The hard part of this site is that it is greasy and polar at once. The target, ribosome-binding factor A from a bacterium, offers an antibody a strand surface with a methionine and a phenylalanine among threonines, bordered by a loop of small residues and by a helix carrying both acids and a leucine. A binder has to bury the greasy patch without stranding charge on it, and still find partners for the polar rim. Everything below, structures and outcomes alike, is a structure prediction model's opinion of the interface and not a laboratory measurement, so whether any of these antibodies really binds is unknown.

Target sequence: MKEETQRQKKINRQLQRDLGEMLQQDGSAIHSGVMFTVTQVRVTADLSIARVYLSLFPADDPEAIVAKVNDAAGELRYNLGKRVRHQLRKVPELHFYLDDSLDYIEKIEDKLNED

Starting antibody, heavy and light variable domains: VH: QVQLKQSGPGLVQPGGSLSITCTVSGFSLTSYNVHWVRQSPGKGLEWLGVILVLGSTGYNTPFTSRLSINKDNSKSQVFFKMNSLQSNDTAIYYCARTHKGDSGDLDYWGQGTLVTVSA VL: DIQMTQSPVILSVSPGERVSFSCRASQSISKALHWYQQRTNGSPRLLIKYATTLNSGIPSRFSGSGSGTDFTLSINSVESEDIADYYCQQYLQLPLTFGAGTKLELK

Predicted starting complex, target first:
């Protein structure tokens, strides 16, 4: 229900890019044979937590893969800190989720493309 | 009537570049991933890479340095480009689709593009 | 990479006979396997998905079974239109990999 500030939205986009690049480069160390996509990031206003939403391809058991990513969250946070030290005063804790909103986005995009 | 139509056959000199356009109809590139697969007598069917609905690409490791896949959703086109071709790249190249919610089931394929790399 | 091994290379049968195609994965892939048919000069055609699910429009004489490392495609009564090459493909992980194929021919 709370609307995000412009600063939160800017940080969300920055983290989406950085985490996306990190997982593209290093995600195979977490789970091989899967493409990781960071579809959305939502930081808290105090920058203490970033909720990171993932889409996985291919994924026979996506929840198990997301659990592995969360087990690596500390290392990911450390590496994120090295990338963003000039943009952020504080590096948030990273909490990773499966993006179950893809079905909703898919339905909207399919409807728009039917024109 | 789902279709994937590929640009015509190619003759490529060693070291040259290959470009294939896959034009799709009957479905949206915002709902389907598009894969590229080639078929040769030496290696059979070989997966080359994929472009996902949101634009992320994945490439089979041997091709990472010389393969580029792009798309234009509004034109319903997927573009395949491979550089530095050698004689063992002679093959039939296919585009094929998978629904973004499915895992790797290539339910419709293009007609194939024969690419010959001359010696 | 997960290697897919198909056997035999060639199956020769008479019309109406039952035939089975074997596909073996180099590691367990659970049921993450698809089967394709390719007729001469044609593109591959998806037959069976998820090891056992018949794709839309595929005749019921085709069936798939197996899990883990060993998979079977069966045709319970071969027809002349079934002359083709048959390929298995794993989708447990990238890169997607295919078997070398089994050719079905009529005696």
């Amino acid at each position: 229900m709370k609307e995000e500030t412009q600063r939160q939205k800017k940080i969300n986009r920055q983290l989406q890019r950085d985490l996306g690049e990190m997982l593209q480069q290093d995600g195979s160390a977490i789970h091989s044979g899967v493409m990781f996509t960071v579809t959305q990031v939502r930081v808290t206003a105090d920058l203490s937590i970033a909720r990171v939403y993932l889409s996985l391809f291919p994924a026979d058991d996506p929840e198990a893969i997301v659990a592995k990513v969360n087990d690596a969250a500390g290392e990911l946070r450390y590496n994120l800190g090295k990338r963003v030290r000039h943009q952020l005063r504080k590096v948030p804790e990273l909490h990773f989720y499966l993006d179950d909103s893809l079905d909703y986005i898919e339905k909207i995009e399919d409807k728009l493309n039917e024109d | 009537q789902v279709q994937l139509k590929q640009s015509g056959p190619g003759l490529v000199q060693p070291g040259g570049s290959l470009s294939i356009t896959c034009t799709v109809s009957g479905f949206s590139l915002t709902s389907y991933n598009v894969h590229w697969v080639r078929q040769s007598p030496g290696k059979g069917l070989e997966w080359l890479g994929v472009i996902l609905v949101l634009g992320s690409t994945g490439y089979n490791t041997p091709f990472t340095s010389r393969l580029s896949i792009n798309k234009d959703n509004s034109k319903s086109q997927v573009f395949f480009k491979m550089n530095s071709l050698q004689s063992n790249d002679t093959a039939i190249y296919y585009c094929a689709r998978t629904h973004k919610g499915d895992s790797g089931d290539l339910d419709y394929w293009g007609q194939g593009t024969l690419v010959t790399v001359s010696a | 990479d997960i290697q897919m091994t198909q056997s035999p290379v060639i199956l020769s049968v008479s019309p109406g006979e039952r035939v089975s195609f074997s596909c073996r994965a180099s590691q367990s892939i659970s049921k993450a396997l698809h089967w394709y048919q390719q007729r001469t000069n044609g593109s591959p055609r998806l037959l069976i998905k998820y090891a056992t699910t018949l794709n839309s429009g595929i005749p019921s004489r085709f069936s798939g079974s197996g899990s883990g490392t060993d998979f079977t495609l069966s045709i319970n009564s071969v027809e002349s239109e079934d002359i083709a090459d048959y390929y298995c493909q794993q989708y447990l992980q990238l890169p997607l990999t295919f078997g070398a194929g089994t050719k079905l021919e009529l005696k």

Residues are counted straight along each chain, not by an antibody numbering scheme. In the starting model, heavy-chain V50 and L52 sit on target M35, and L52 also reaches target F57, which heavy-chain H35 covers too. Heavy-chain L54 rests on target T39. Light-chain L94 pairs backbone to backbone with target G33 and covers M35, F57 and P58. At the edge, heavy-chain K100 lies against target E106 and heavy-chain S31 hydrogen-bonds to target D110.

Trial 1 is heavy-chain L52R, in the H2 loop. Predicted affinity falls sharply, and the parent sequence stays as it was. L52 fills the space over target M35 and F57, whereas the model finds no placement for R52 that it trusts. A likely reason is charge: arginine gains little from two greasy neighbors and pays to give up water.

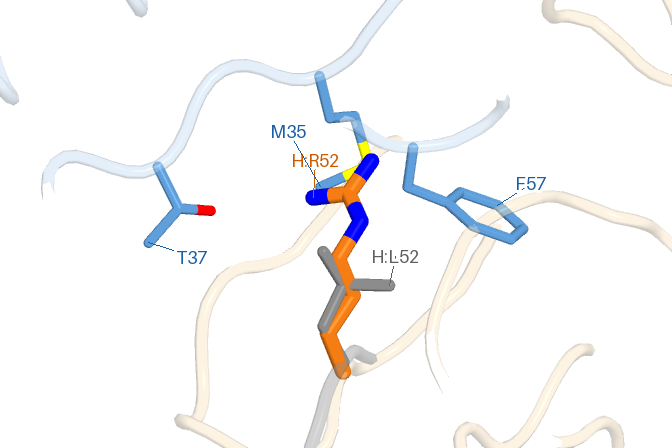
Heavy-chain L52R near target M35, T37 and F57, with the old side chain in gray, the new one in orange and the target's residues in blue. Throughout, dashed lines are the polar contacts of just the one model drawn; only those that persist from model to model count as bonds in the text.

Trial 2 is heavy-chain G58I, further along the same H2 loop. The mutation is computed to be strongly unfavorable, so it is not kept. G58 only grazes target M35, and a glycine has no side chain to offer. Isoleucine is greasy, which might seem to suit a methionine, yet its modelled position is not reliable. Bulk is the probable issue, where the parent sequence has none.

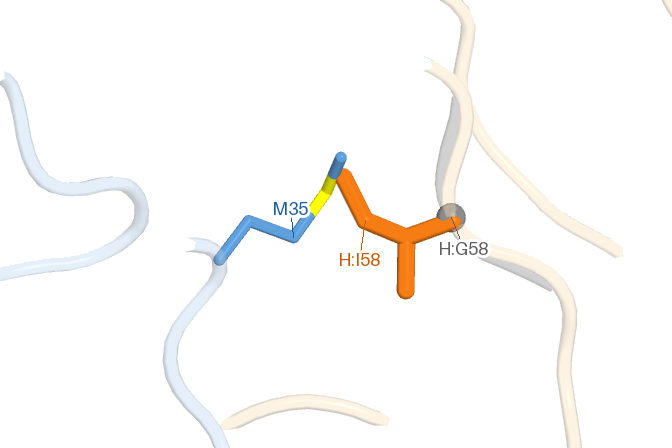
Heavy-chain G58I beside target M35.

Trial 3 moves to the light chain with L94F, in the L3 loop. Predicted binding is greatly reduced, and the parent sequence carries on without it. L94 does two jobs: its backbone pairs with that of target G33, and its side chain covers G33, M35, F57 and P58. With phenylalanine there, the model no longer commits to an arrangement. Both residues are hydrophobic, so the larger, flat ring is the more plausible culprit than any change in polarity.

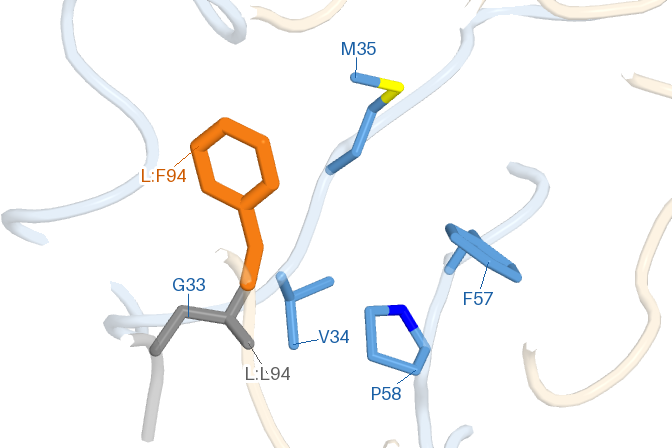
Light-chain L94F among target G33, V34, M35, F57 and P58.

Trial 4 is heavy-chain S56D, again in H2. Predicted affinity rises, by a plain margin, and S56D joins the parent sequence. S56 merely skirts target M35 and T37; D56 makes a hydrogen bond to T37. An acid beside a threonine hydroxyl is a sensible polar match, which may explain the gain. Other contacts appear as well: heavy-chain V2 touches target E114 and H99 touches D110, while R97 comes near K111, a pairing of like charges that should not help.

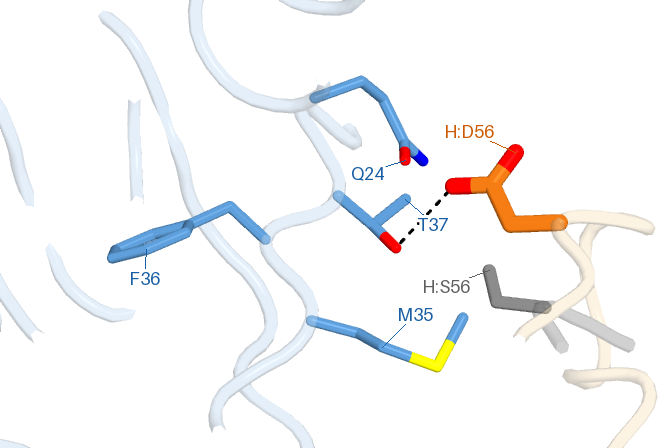
Heavy-chain S56D near target Q24, M35, F36 and T37.

Trial 5 is heavy-chain S103M, in the H3 loop. The mutation is computed to be unfavorable, and the parent sequence keeps its serine. S103 lies at the fringe of target F57, P58 and A59, and M103 holds no lasting contact with the target at all. Further off, heavy-chain V2 and Y32 both let go of target E114, Y32 giving up a hydrogen bond, although the R97 and K111 clash of charges also goes away. Perhaps the longer side chain does not fit where the small serine did.

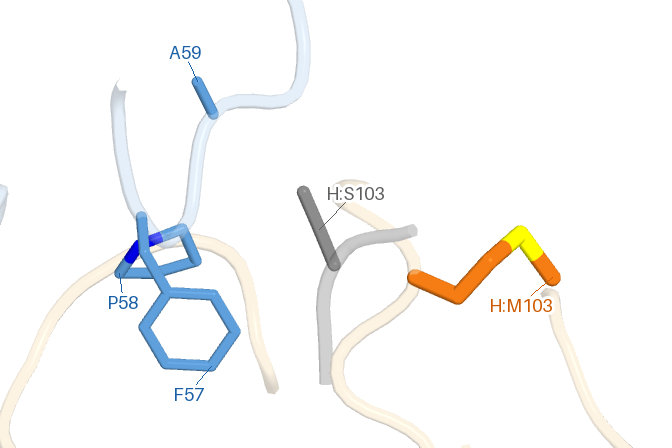
Heavy-chain S103M near target F57, P58 and A59.

Trial 6 returns to the aspartate gained in trial 4, with heavy-chain D56W. Predicted binding is reduced, so D56 remains. This happens despite a broader footprint: W56 lies over target G20, E21, Q24 and T37, and the backbone of neighboring heavy-chain T57 picks up a hydrogen bond to Q24. What disappears is the hydrogen bond from D56 to T37. The surface under the tryptophan is largely polar, so a big aromatic probably earns little there. More contacts do not guarantee a better prediction.

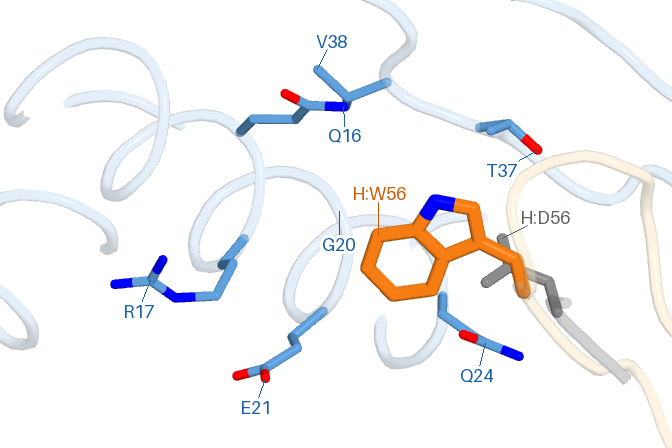
Heavy-chain D56W near target Q16, R17, G20, E21, Q24, T37 and V38.

Trial 7 is heavy-chain D102P, in H3. Predicted affinity rises by a large step, and D102P enters the parent sequence. On paper the trade looks poor, because D102 forms a salt bridge with target K107 and proline cannot. In exchange, P102 pairs backbone to backbone with target A59 and rests against it, and the whole antibody shifts on the target. Light-chain Y91 now covers target P58; the contacts of heavy-chain V2 and Y32 with E114 are lost, along with the R97 and K111 repulsion. Proline's restricted backbone may favor the new loop shape, but since the pose moves, the benefit can't be pinned on one contact.

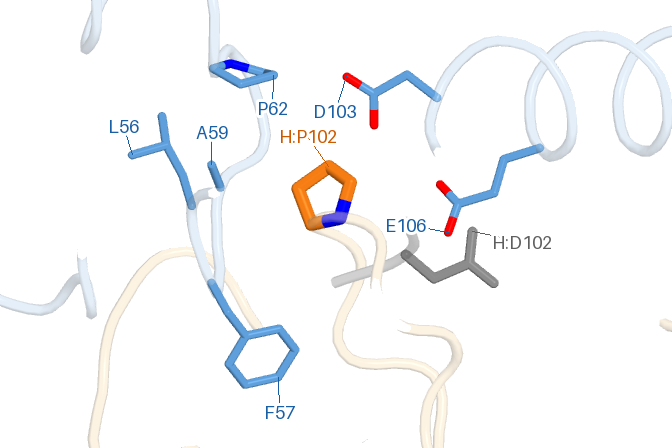
Heavy-chain D102P near target L56, F57, A59, P62, D103 and E106.

Trial 8 is heavy-chain K100Y, two residues earlier in H3. The mutation is computed to be unfavorable, and the parent sequence retains K100. In the shifted pose, K100 lies along target L102, presumably through the greasy part of its long side chain. Y100 only brushes L102 and Y104. Heavy-chain P102 does gain contact with target P62, but that evidently doesn't compensate. The weaker hold on L102 is a reasonable explanation, if not a proven one.

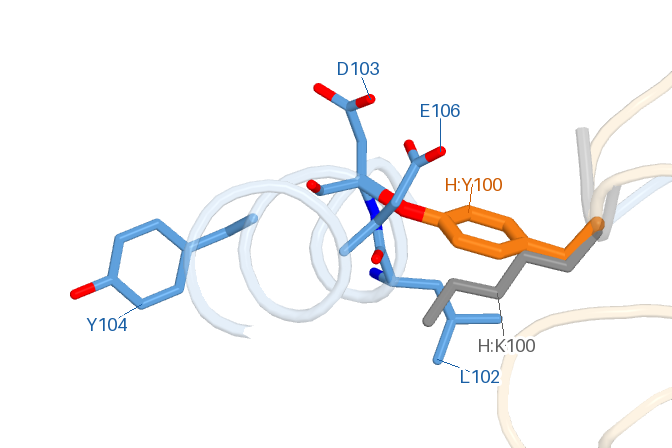
Heavy-chain K100Y near target L102, D103, Y104 and E106.

Trial 9 is heavy-chain L52I, a second look at the position from trial 1. Predicted binding drops steeply, and L52 stays. This is the gentlest of swaps, since leucine and isoleucine have the same atoms and similar greasiness. Here the model does place the new residue: I52 keeps target M35 and touches T37, but loses F57. Being hydrophobic is therefore not enough at this position. Isoleucine's different branching seems to suit the pocket less well, though the size of the penalty is more than these contacts alone explain.

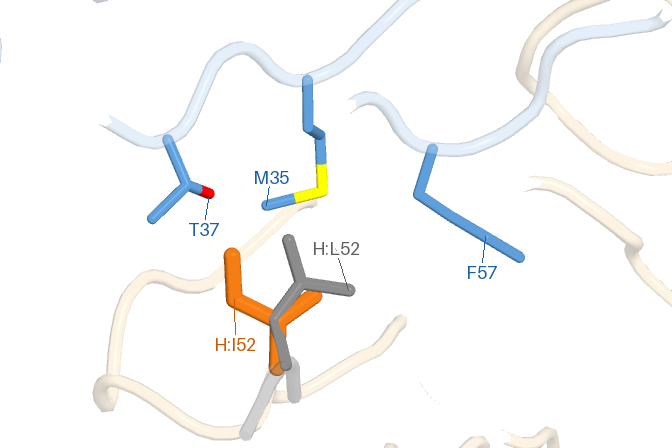
Heavy-chain L52I near target M35, T37 and F57.

Trial 10 is heavy-chain P102I, at the proline from trial 7. Predicted affinity falls sharply, so the proline is retained. I102 still rests on target A59 and even adds P62, so greasy contact is not what is missing. The backbone pairing with A59 is gone, and light-chain Y91 no longer covers P58. That points to the loop's backbone, rather than the side chain's greasiness, as the more likely source of proline's advantage.

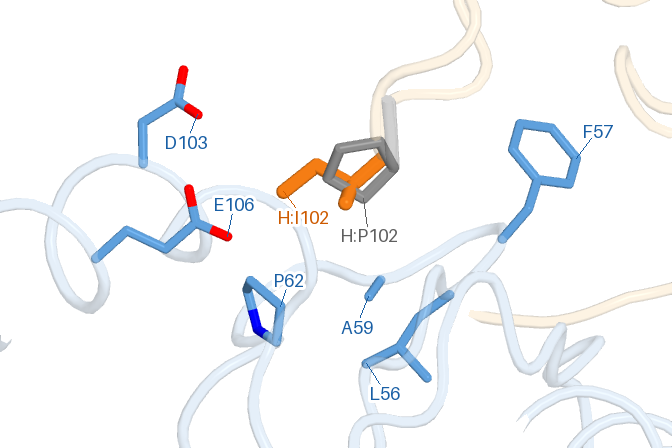
Heavy-chain P102I near target L56, F57, A59, P62, D103 and E106.

Trial 11 is heavy-chain L52E. It is computed to be strongly unfavorable, and the parent sequence is unchanged. As with arginine, the model offers no dependable position for the new side chain, and the leucine's cover over target M35 and F57 is lost. Glutamate carries the opposite charge to arginine, so the sign of the charge hardly seems to matter; a charged group of either kind is a poor match for this greasy spot.

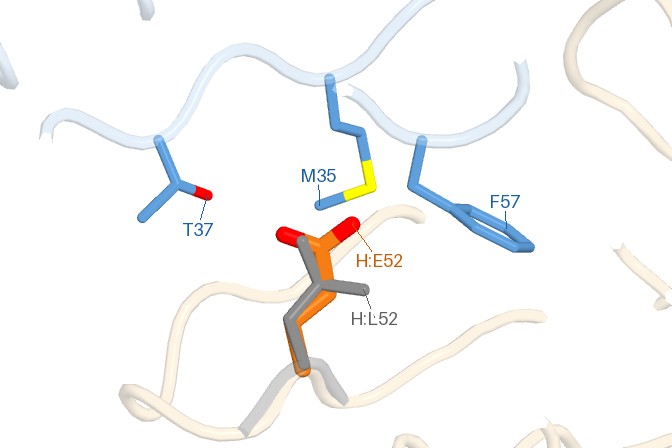
Heavy-chain L52E near target M35, T37 and F57.

Trial 12 is heavy-chain G58K. Predicted binding is greatly reduced, and G58 remains. Unlike the isoleucine of trial 2, K58 is modelled in a definite place, lying against target M35 where glycine makes only passing contact. The added contact does not rescue the prediction. Isoleucine and lysine differ in polarity but share size, so the simplest inference is that this position has little tolerance for a large side chain.

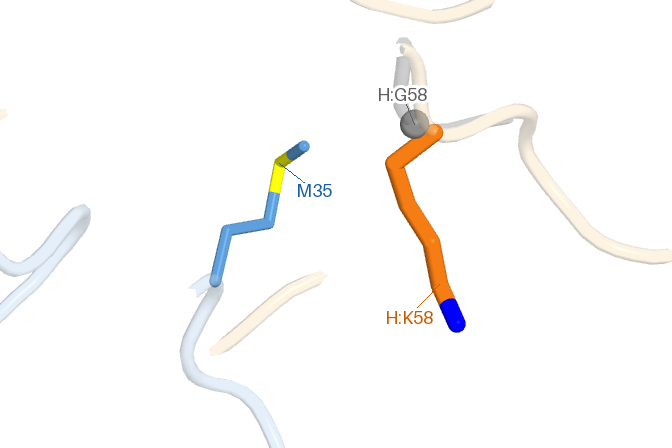
Heavy-chain G58K beside target M35.

Trial 13 is light-chain L92F, in L3. Predicted binding is essentially unchanged, and the parent sequence keeps leucine. L92 sits at the margin of target P58 and D60; F92 settles against D60. An aromatic ring has no strong reason to prefer an acid's side chain, which may be why the closer contact brings no visible return.

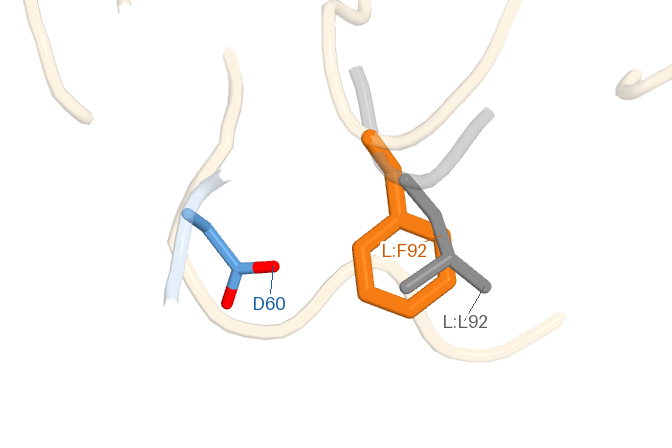
Light-chain L92F near target D60.

Trial 14 is heavy-chain N33H, in the H1 loop. Predicted affinity rises, a plain improvement, and N33H becomes part of the parent sequence. N33 just touches target F57, while H33 packs firmly against it. Asparagine is small and polar, and histidine brings an aromatic ring, which is a better partner for a phenylalanine. It also joins heavy-chain H35 and L52, which already cover that residue.

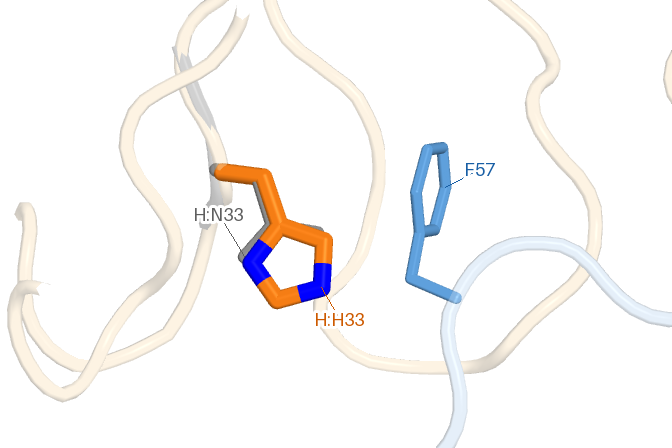
Heavy-chain N33H beside target F57.

Trial 15 is heavy-chain S31T, also in H1. The prediction barely registers it: binding is about the same, and serine stays. S31 hydrogen-bonds to target D110 in the starting model, but in the current parent sequence it has no stable contact with the target, and neither does T31. One extra methyl group that meets nothing would be expected to change little.

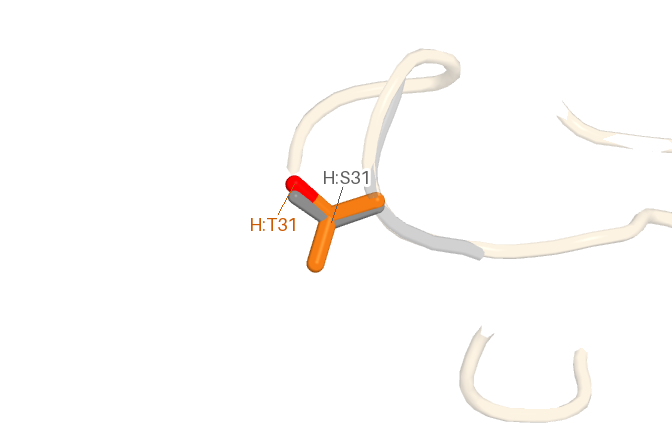
Heavy-chain S31T, with no target residue close enough to be drawn.

Trial 16 is heavy-chain P102E. Predicted affinity falls sharply, and P102 holds its place. E102 forms a salt bridge with target K107, just as the original D102 does, and the pose shifts again. Heavy-chain S103 hydrogen-bonds to the backbone of target A59 and light-chain Y91 to D60, but the proline's backbone pairing with A59 is lost. So are Y91's packing on P58 and A59 and light-chain L92's on D60. One salt bridge at the rim apparently does not repay that.

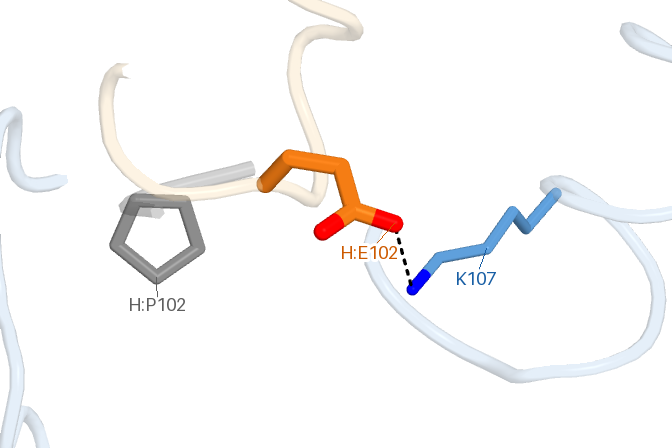
Heavy-chain P102E near target K107.

Trial 17 is light-chain Q93S. Predicted binding is unchanged for practical purposes, and glutamine remains. Q93 lies against target G33, while S93 makes only light contact with S32, G33 and P58. Glycine offers no side chain to grip, so a shorter polar residue plausibly gives up little here.

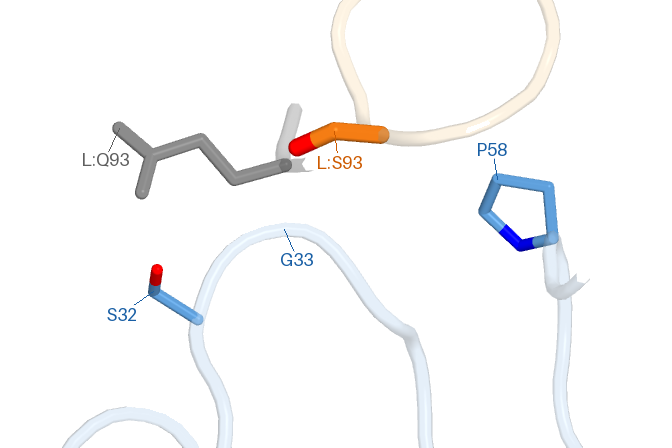
Light-chain Q93S near target S32, G33 and P58.

The best design overall is therefore the parent sequence after trial 14, carrying heavy-chain S56D, D102P and N33H. It is predicted to be far better than the starting antibody, with a confidently modelled interface.

Best design, heavy and light variable domains: VH: QVQLKQSGPGLVQPGGSLSITCTVSGFSLTSYHVHWVRQSPGKGLEWLGVILVLGDTGYNTPFTSRLSINKDNSKSQVFFKMNSLQSNDTAIYYCARTHKGPSGDLDYWGQGTLVTVSA VL: DIQMTQSPVILSVSPGERVSFSCRASQSISKALHWYQQRTNGSPRLLIKYATTLNSGIPSRFSGSGSGTDFTLSINSVESEDIADYYCQQYLQLPLTFGAGTKLELK

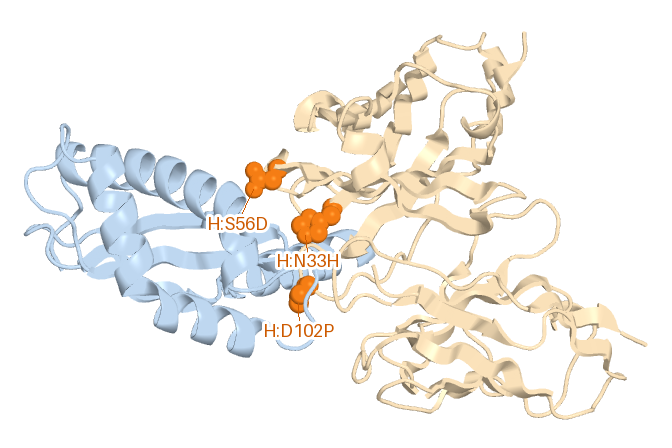
The whole final complex, with the target in pale blue, the binder in pale orange and the side chains that differ from the start shown as orange spheres.

So what does this target want? The predictions favor a greasy, well-shaped center. Keep leucine at heavy-chain 52, over target M35 and F57: arginine, glutamate and even isoleucine are all predicted to be much worse. Keep leucine at light-chain 94 too, where phenylalanine fares badly. An aromatic at heavy-chain 33 is favored against F57, with histidine the only replacement tried.

Around that center, small and specific beats big. Heavy-chain 56 favors an aspartate that hydrogen-bonds to target T37 over either serine or a broad tryptophan. Heavy-chain 58 favors glycine, and heavy-chain 103 favors serine over methionine.

In H3, proline at heavy-chain 102 is preferred to aspartate, glutamate and isoleucine. Its pairing with the backbone of target A59 is the feature those others lack, though shifts of pose leave the cause uncertain. At heavy-chain 100, lysine along target L102 is favored over tyrosine.

Light-chain 92 and 93 and heavy-chain 31 look forgiving for the single swaps tried, so they are poor places to expect large gains. Above all, avoid charge over M35 and F57, avoid bulk at heavy-chain 58, and don't judge a mutation by how many contacts it adds: W56, K58 and E102 all gain some and are still predicted to be worse.